The binder covers a largely helical surface of the flagellar secretion chaperone FliS from Bacillota: a hydrophobic patch edged by acidic residues, a loop near the N-terminus, and part of the C-terminal helix.

Target sequence: MAPNNAYAQYRENSVYTAAPEDLMLMLYNGLVKFLMQAQMSICDKRIEKAGECIIKAQDIISEFRYTLDRKYEISCQLDLLYDYMHRRLVEANIKKDEEIVKEILGHAKELRDTWENASKLAKQQQKKSADTQMAK

Starting antibody Fv: VH: QVQLVQSGAEVKKPGASVKVSCKASGYTFRNVLINWVRQAPGQGLEWMGWIYPKFELTDYAQKVQGRVTMTADTSTSTAYMDLRSLRSDDTAVYYCARSLRYRTSSGMDVWGQGTTVTVSS VL: DIVMTQTPLSLSVTPGQPASISCKSSQSLIDGLGVSGLYWYLQKPGQPPQLLIYEGSNRASGVPDRFSGSGSGTDFTLKISRVEAEDVGIYYCMQQLFIPLTFGQGTKVEIK

Folding the sequences together gives this model.
Amino acid sequence: MAPNNAYAQYRENSVYTAAPEDLMLMLYNGLVKFLMQAQMSICDKRIEKAGECIIKAQDIISEFRYTLDRKYEISCQLDLLYDYMHRRLVEANIKKDEEIVKEILGHAKELRDTWENASKLAKQQQKKSADTQMAK
Amino acid sequence: QVQLVQSGAEVKKPGASVKVSCKASGYTFRNVLINWVRQAPGQGLEWMGWIYPKFELTDYAQKVQGRVTMTADTSTSTAYMDLRSLRSDDTAVYYCARSLRYRTSSGMDVWGQGTTVTVSS
Amino acid sequence: DIVMTQTPLSLSVTPGQPASISCKSSQSLIDGLGVSGLYWYLQKPGQPPQLLIYEGSNRASGVPDRFSGSGSGTDFTLKISRVEAEDVGIYYCMQQLFIPLTFGQGTKVEIK
């Protein structure tokens, strides 16, 4: 079962990853793209292509886990979600199960949208001032 | 030891395409971003985009979006930049430059030697 | 896009004298870890750019200690404590916080 509260905390705490903001957005968009391609490939009976796309999606999830800053509680919750997504995609690839891919695509879209919104809020804060370092 | 070597100079007519190569050595190519930066004669530096070779994921600058394709062949450690529908204001030296994928990034720390592309009728 | 503005655009320096180059960004370059996404490059005549300073103030490998970077947020300075003949070229600041990555207009440094 996916830990749903990670999304809310993720929105509030944008500083829990070592990866640059726009690299994270590139990777989230790539994750969504590969999952969409996997879903389409399963539907079209292109099994080899579906497997390639699922593996690329799993590799991106591994990048996310590698970048987590473990001093933050939200990073542990995100790690559980990333682990769940990876394990479900293993099953999806073995069974070529479109419904599992659709489930994980939903999580990927929510993560991307949450990151994008957090990044927009951080940009607005930076234009006004760098006040976040003063709120110890 | 870390090195980026680019293909040679090109002369093109308006409307043609150019494909510049960038061969990497001395590091694990697939795990490091490749940027493309150009410099028109007498002008400053302009970022065109970047590619993550492992995934072939790209971002392009708005000015060249739709005309550029960046690719990577991890088996030959070579990145490519294909610019189509060339115009005279695409005349420039084109550089590839690597950058690390994490915040411990030192920016664009290694640059290719540059490839002069001249677009004239 | 983040606009990077350098001043001066040209600088003529007597050998051995200091030089100072300013770079101002249109918004803060402090990332989520508190690090400035600001970089300095030198392009010597006929050469590709080379990295001098990363993350605002750190000298790249092999860069002499007469080069120093300072500043935070939107205002950054590159200083050369004693300009030598080999320092001639065009200096660029660059931000790597948000794409598109953007450069200043360049500051040409010449010897008098």

All structures here are computed models, and all binding outcomes are predictions drawn from them, not measurements. H: and L: mark the binder's heavy and light chains, target residues have no prefix, and numbering is sequential along each chain. Each mutant is made from, and compared with, the best design so far, called the incumbent.

H:R101 forms a salt bridge with E63, and the backbone of L:I30 hydrogen-bonds to Q126. What do H:R101E and L:I30L do together?

Prediction: The pair is strongly disfavored by the calculation, which finds no reliable binding arrangement. Repulsion between the new glutamate and E63 is a plausible cause.

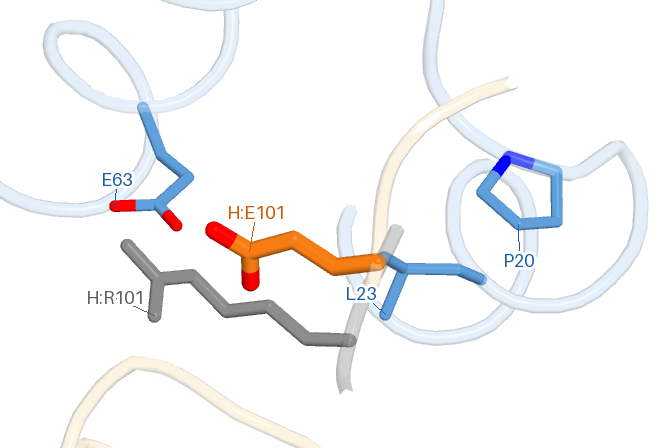
H:R101E near P20, L23 and E63, with the old side chain gray, the new one orange and target residues blue. Only one of the repeated predictions is pictured each time, with dashes for its possible hydrogen bonds; the description keeps to bonds found in a majority of the models.

H:T104 has no stable target contact, while L:L33 grazes V15, T17 and A18. How does H:T104S with L:L33F fare?

Prediction: Predicted affinity falls. The phenylalanine lies against Y16, T17 and A18, and the serine makes no steady contact, so the contacts do not explain the loss.

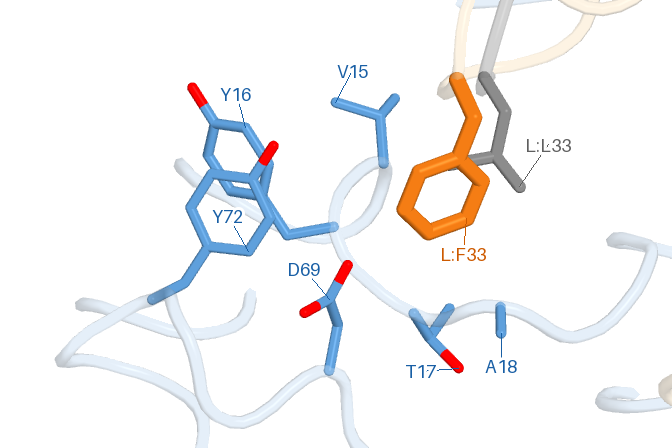
L:L33F beside target residues V15 to A18.

What if H:R101K alters the partner of E63, while L:I99D replaces a residue that rests on D22 and bonds to it through the backbone?

Prediction: This mutant is far less likely to bind, by the model, and cannot be placed with confidence. Aspartate probably repels D22, and lysine may not reproduce arginine's reach.

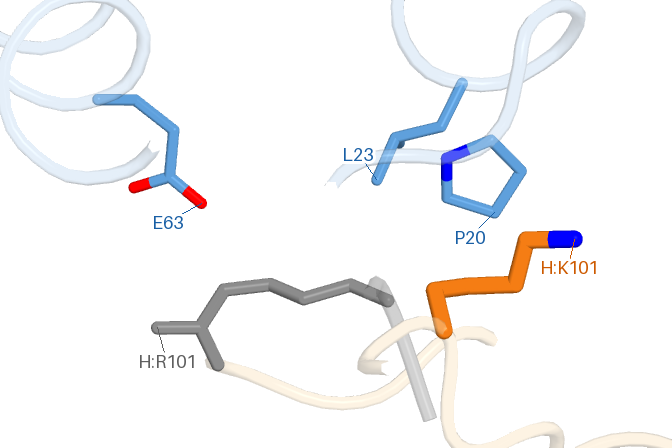
H:R101K with P20, L23 and E63.

H:M108 lacks steady contact, L:Q27 lies against K127, and L:L33 skims the target loop. What follows from H:M108L, L:Q27E and L:L33F?

Prediction: The combination is predicted to be beneficial and becomes the incumbent. L:E27 stays against K127, L:F33 meets V15, and H:L108 remains unengaged. Elsewhere, H:W50 gains contact with D22, H:Y52 packs against E63, and L:S28 hydrogen-bonds to Q126. Negative charge near K127 may help, but no substitution can be credited alone.

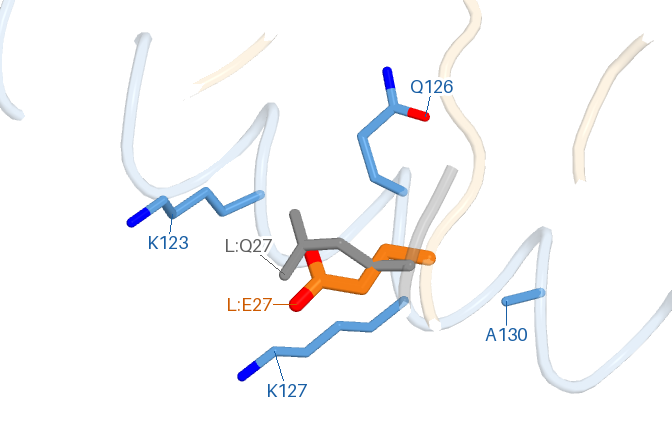
L:Q27E among K123, Q126, K127 and A130.

H:F55 sits on L27, D59 and I60, and H:T58 brushes M26. What is the effect of H:F55M plus H:T58L?

Prediction: Predicted affinity falls steeply, and no dependable complex emerges. Flexible methionine may cover this patch less well than a flat ring, though H:T58L could also disturb CDR-H2.

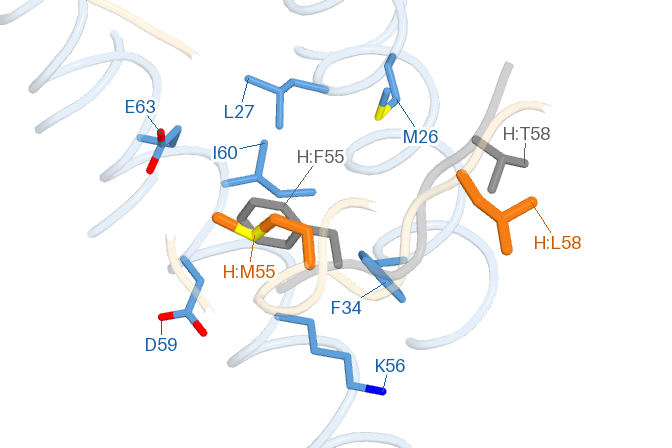
H:F55M and H:T58L with M26, L27, D59 and I60.

H:R101 lies along E63 and pairs with its charge, while L:L97 contacts Q126. How do H:R101Y and L:L97R compare?

Prediction: They are predicted to be highly deleterious. The tyrosine touches L23 and the new arginine forms a salt bridge with E21, but H:R103 loses its hold on T17, A19 and P20. The new bridge apparently cannot offset the losses in CDR-H3.

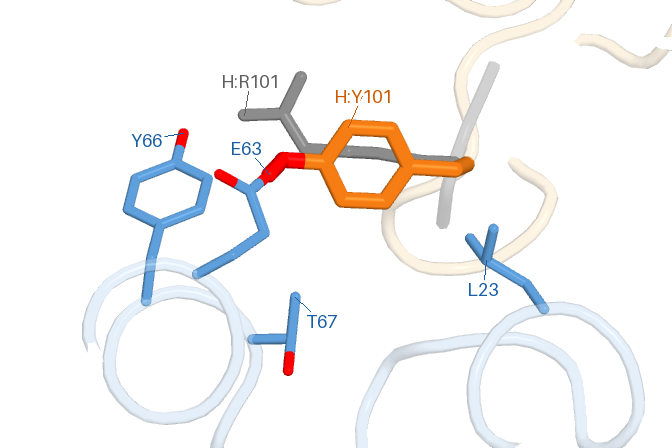
H:R101Y with L23, E63, Y66 and T67.

Suppose H:R101Y comes with L:I30V and L:F33S, changing residues that contact E63, Q126 and V15, respectively. What happens?

Prediction: The calculation heavily disfavors this mutant and yields no trustworthy pose. Loss of the positive charge facing E63 is again a likely contributor.

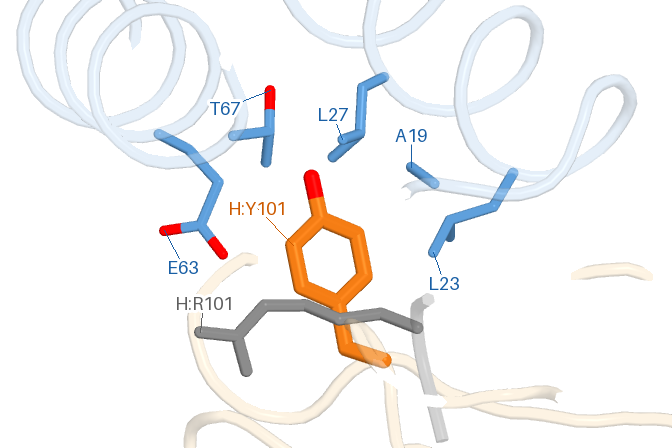
H:R101Y with A19, L23, L27 and E63.

L:G37 makes no lasting contact, and L:F98 rests against E21, K123 and Q126. What comes of L:G37A with L:F98Y?

Prediction: Predicted affinity rises, and both substitutions enter the incumbent. L:Y98 still packs against E21 and K123 and adds a hydrogen bond to E21. A hydroxyl plausibly suits this polar site, although L:A37, still without steady contact, could help indirectly.

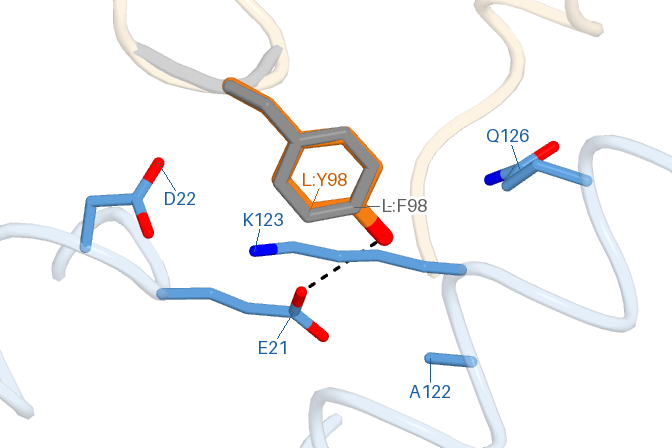
L:F98Y among E21, D22, K123 and Q126.

H:L33 touches L23, and H:F55 covers L27, D59 and I60. H:R103 lies on P20 and hydrogen-bonds to the backbone of S14, T17, A18 and A19. What do H:L33R, H:F55L and H:R103T bring?

Prediction: They are predicted to diminish binding greatly, and the binder shifts. H:R33 bridges to D22 and contacts L23 and M26, but H:L55 keeps only D59 and H:T103 disengages. Threonine is probably too short to grip the loop, and hydrophobic coverage also shrinks.

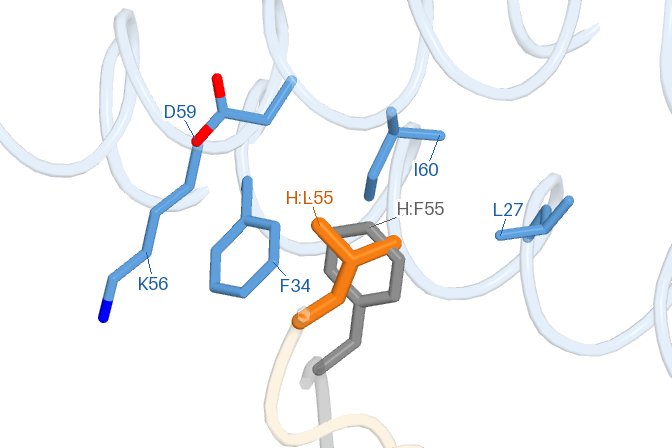
H:F55L with L27, F34, D59 and I60.

H:Y102 contacts A18, Y66 and T67, while L:S28 bonds to Q126 through backbone and side chain. How does H:Y102H plus L:S28T perform?

Prediction: The mutant is less likely to bind, by the model. Histidine retains only A18, threonine touches Q126 without the hydrogen bonds, and L:L97 leaves Q126. Either the smaller ring or the added methyl group could be responsible.

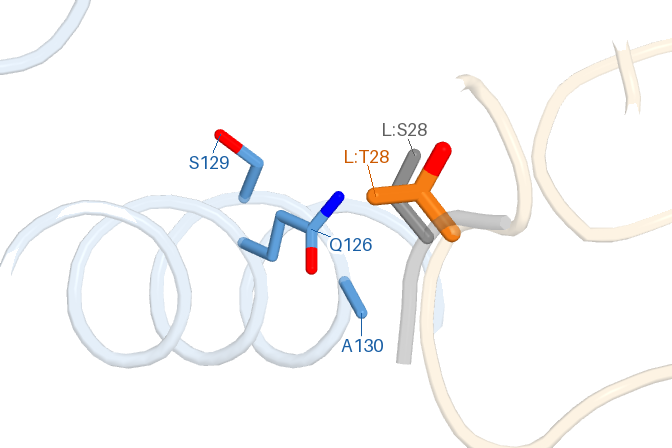
L:S28T beside Q126, S129 and A130.

With H:L33 on L23 and H:Y102 on A18, Y66 and T67, what results from H:L33I and H:Y102L?

Prediction: Predicted affinity falls sharply. In a shifted pose, isoleucine keeps L23, leucine keeps only Y66, and H:R103 loses its bonds to S14, T17 and A18. The tyrosine may help position its arginine neighbor.

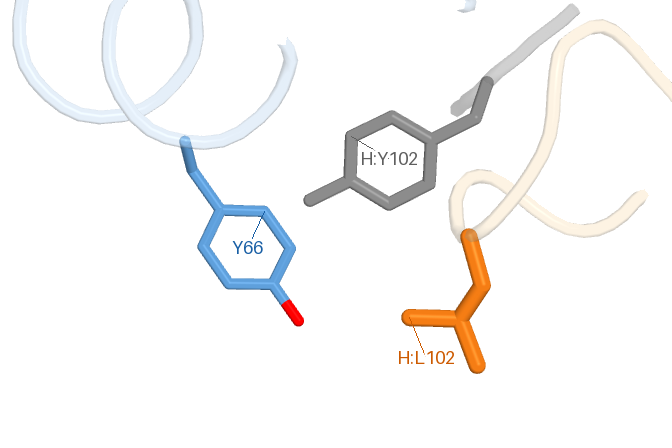
H:Y102L near Y66, with the old binder laid onto the new pose.

H:K54 only grazes D59 and E63, whereas H:F55 presses on L27, D59 and I60. What about H:K54R with H:F55M?

Prediction: The pair is predicted to be strongly deleterious. H:R54 gains a salt bridge with E63, but methionine misses L27, the binder moves, and contacts with L23 and P20 are lost. Added charge pairing seems a poor exchange for aromatic packing here.

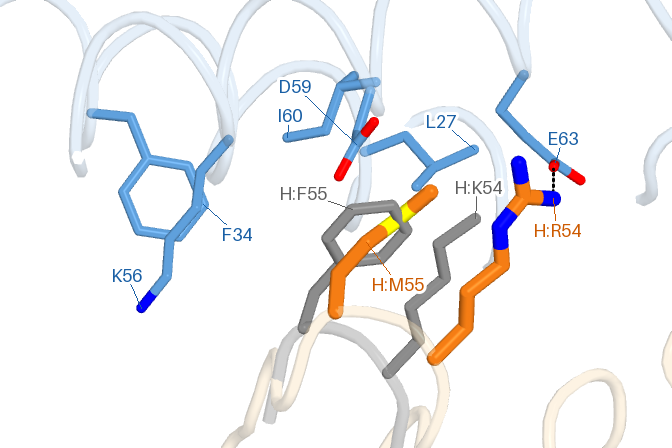
H:F55M and H:K54R with L27, D59, I60 and E63.

H:Y52 spans L23, M26 and L27 and hydrogen-bonds to E63. H:D59 brushes D22 and M26, and L:F33 meets V15 and A18. Where do H:Y52N, H:D59K and L:F33L lead?

Prediction: By the model, binding is much less likely, with no well-defined complex. Asparagine presumably cannot both cover the hydrophobic patch and reach E63, though its effect is not isolated.

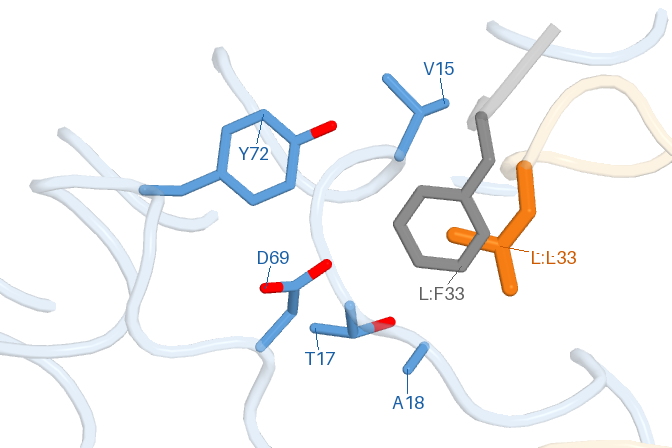
L:F33L near V15, T17 and A18.

H:R103 holds the target loop's backbone and P20, and L:G32 lightly touches V15. What is expected of H:R103E with L:G32L?

Prediction: This mutant is disfavored by the calculation. H:E103 has no steady contact, and hydrogen bonds from L:S28 to Q126 and L:T74 to Q133 disappear. Glutamate cannot donate hydrogen bonds to backbone carbonyls as arginine can, which probably outweighs the new packing of L:L32 against E21 and W115.

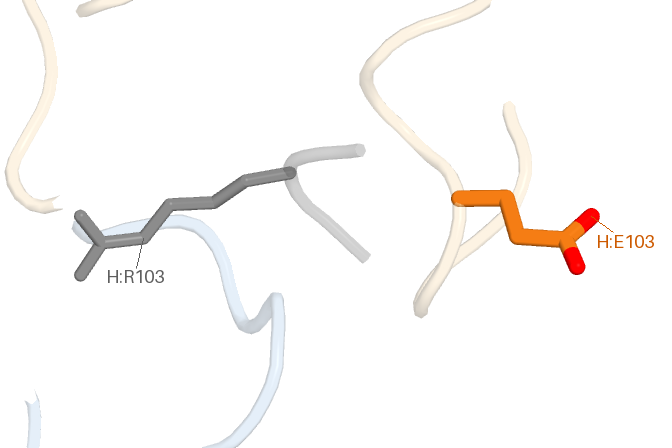
H:R103E, with the old binder laid onto the new pose and no target residue close enough to draw.

H:R101 pairs with E63, H:Y102 contacts A18, Y66 and T67, and L:F33 touches V15 and A18. How do H:R101Y, H:Y102N and L:F33N fare?

Prediction: Together they are predicted to diminish binding severely. The pose changes, H:Y101 meets L23, both asparagines merely skim the loop, and H:R103 loses bonds to S14, T17 and A18. This suggests that the CDR-H3 residues work as a unit.

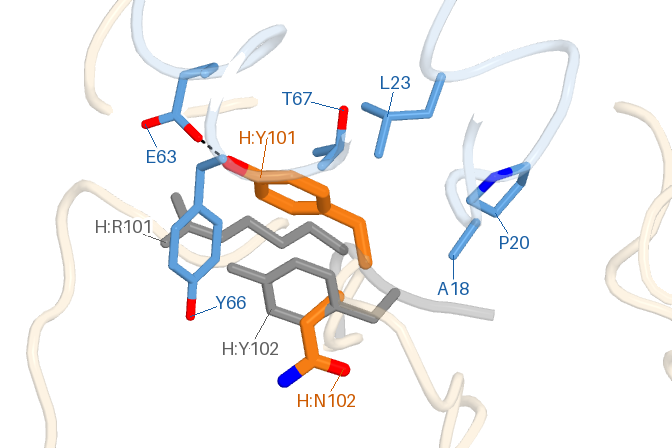
H:R101Y and H:Y102N with A18, L23, E63 and Y66.

L:F33 rests on V15 and A18, and L:S36 has no persistent contact. What do L:F33G and L:S36N do?

Prediction: They are predicted to boost binding and pass into the incumbent. L:G33 only grazes V15, L:N36 makes no steady contact, and L:S28 trades a side-chain bond to Q126 for a backbone one. These contacts do not explain the gain, though a more comfortable CDR-L1 shape is possible.

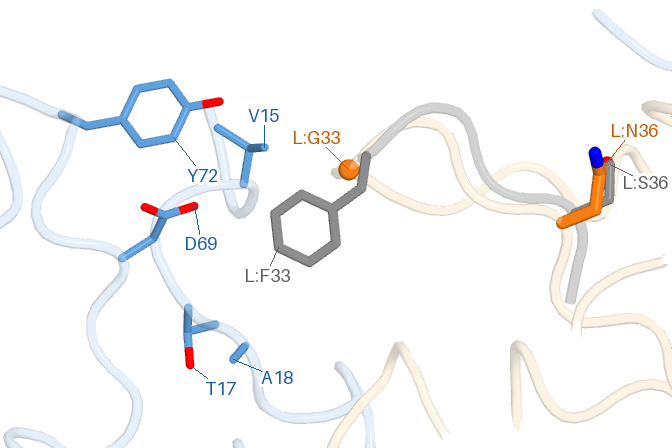
L:F33G and L:S36N with V15, T17 and A18.

The best design overall carries H:M108L, L:Q27E, L:L33G (by way of phenylalanine), L:S36N, L:G37A and L:F98Y. The calculation strongly favors it over the start.

Final sequence: VH: QVQLVQSGAEVKKPGASVKVSCKASGYTFRNVLINWVRQAPGQGLEWMGWIYPKFELTDYAQKVQGRVTMTADTSTSTAYMDLRSLRSDDTAVYYCARSLRYRTSSGLDVWGQGTTVTVSS VL: DIVMTQTPLSLSVTPGQPASISCKSSESLIDGGGVNALYWYLQKPGQPPQLLIYEGSNRASGVPDRFSGSGSGTDFTLKISRVEAEDVGIYYCMQQLYIPLTFGQGTKVEIK

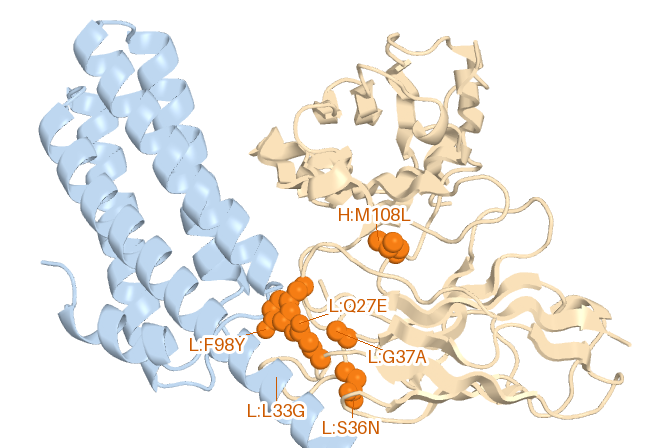
The whole final complex, with the target pale blue, the binder pale orange, and side chains that differ from the start as orange spheres.

Since every mutant combines substitutions, the preferences of single positions are inferences. On the heavy chain, the predictions favor preserving the original contact residues. Aromatic H:W50, H:Y52 and H:F55, with leucines H:L33 and H:L57, cover the patch around L23, M26, L27 and I60. H:R101 supplies a long, positive side chain for E63, which also accepts a hydrogen bond from H:Y52. H:Y102 offers a large ring to A18, and H:R103 donates hydrogen bonds to the loop backbone.

On the light chain, the predictions favor glutamate at L:27 beside K127, tyrosine at L:98 for E21, and uncharged isoleucine at L:99 against D22. L:S28, L:I30 and L:L97 hold Q126, while framework residues L:S72 and L:T74 bond to Q133. Bulk at L:33 appears unnecessary. The modeled results argue against acidic side chains facing E63, D22 or the loop backbone, against replacing H:Y52, H:F55 or H:Y102 with smaller residues, and against gaining a salt bridge at the expense of established packing and backbone bonds.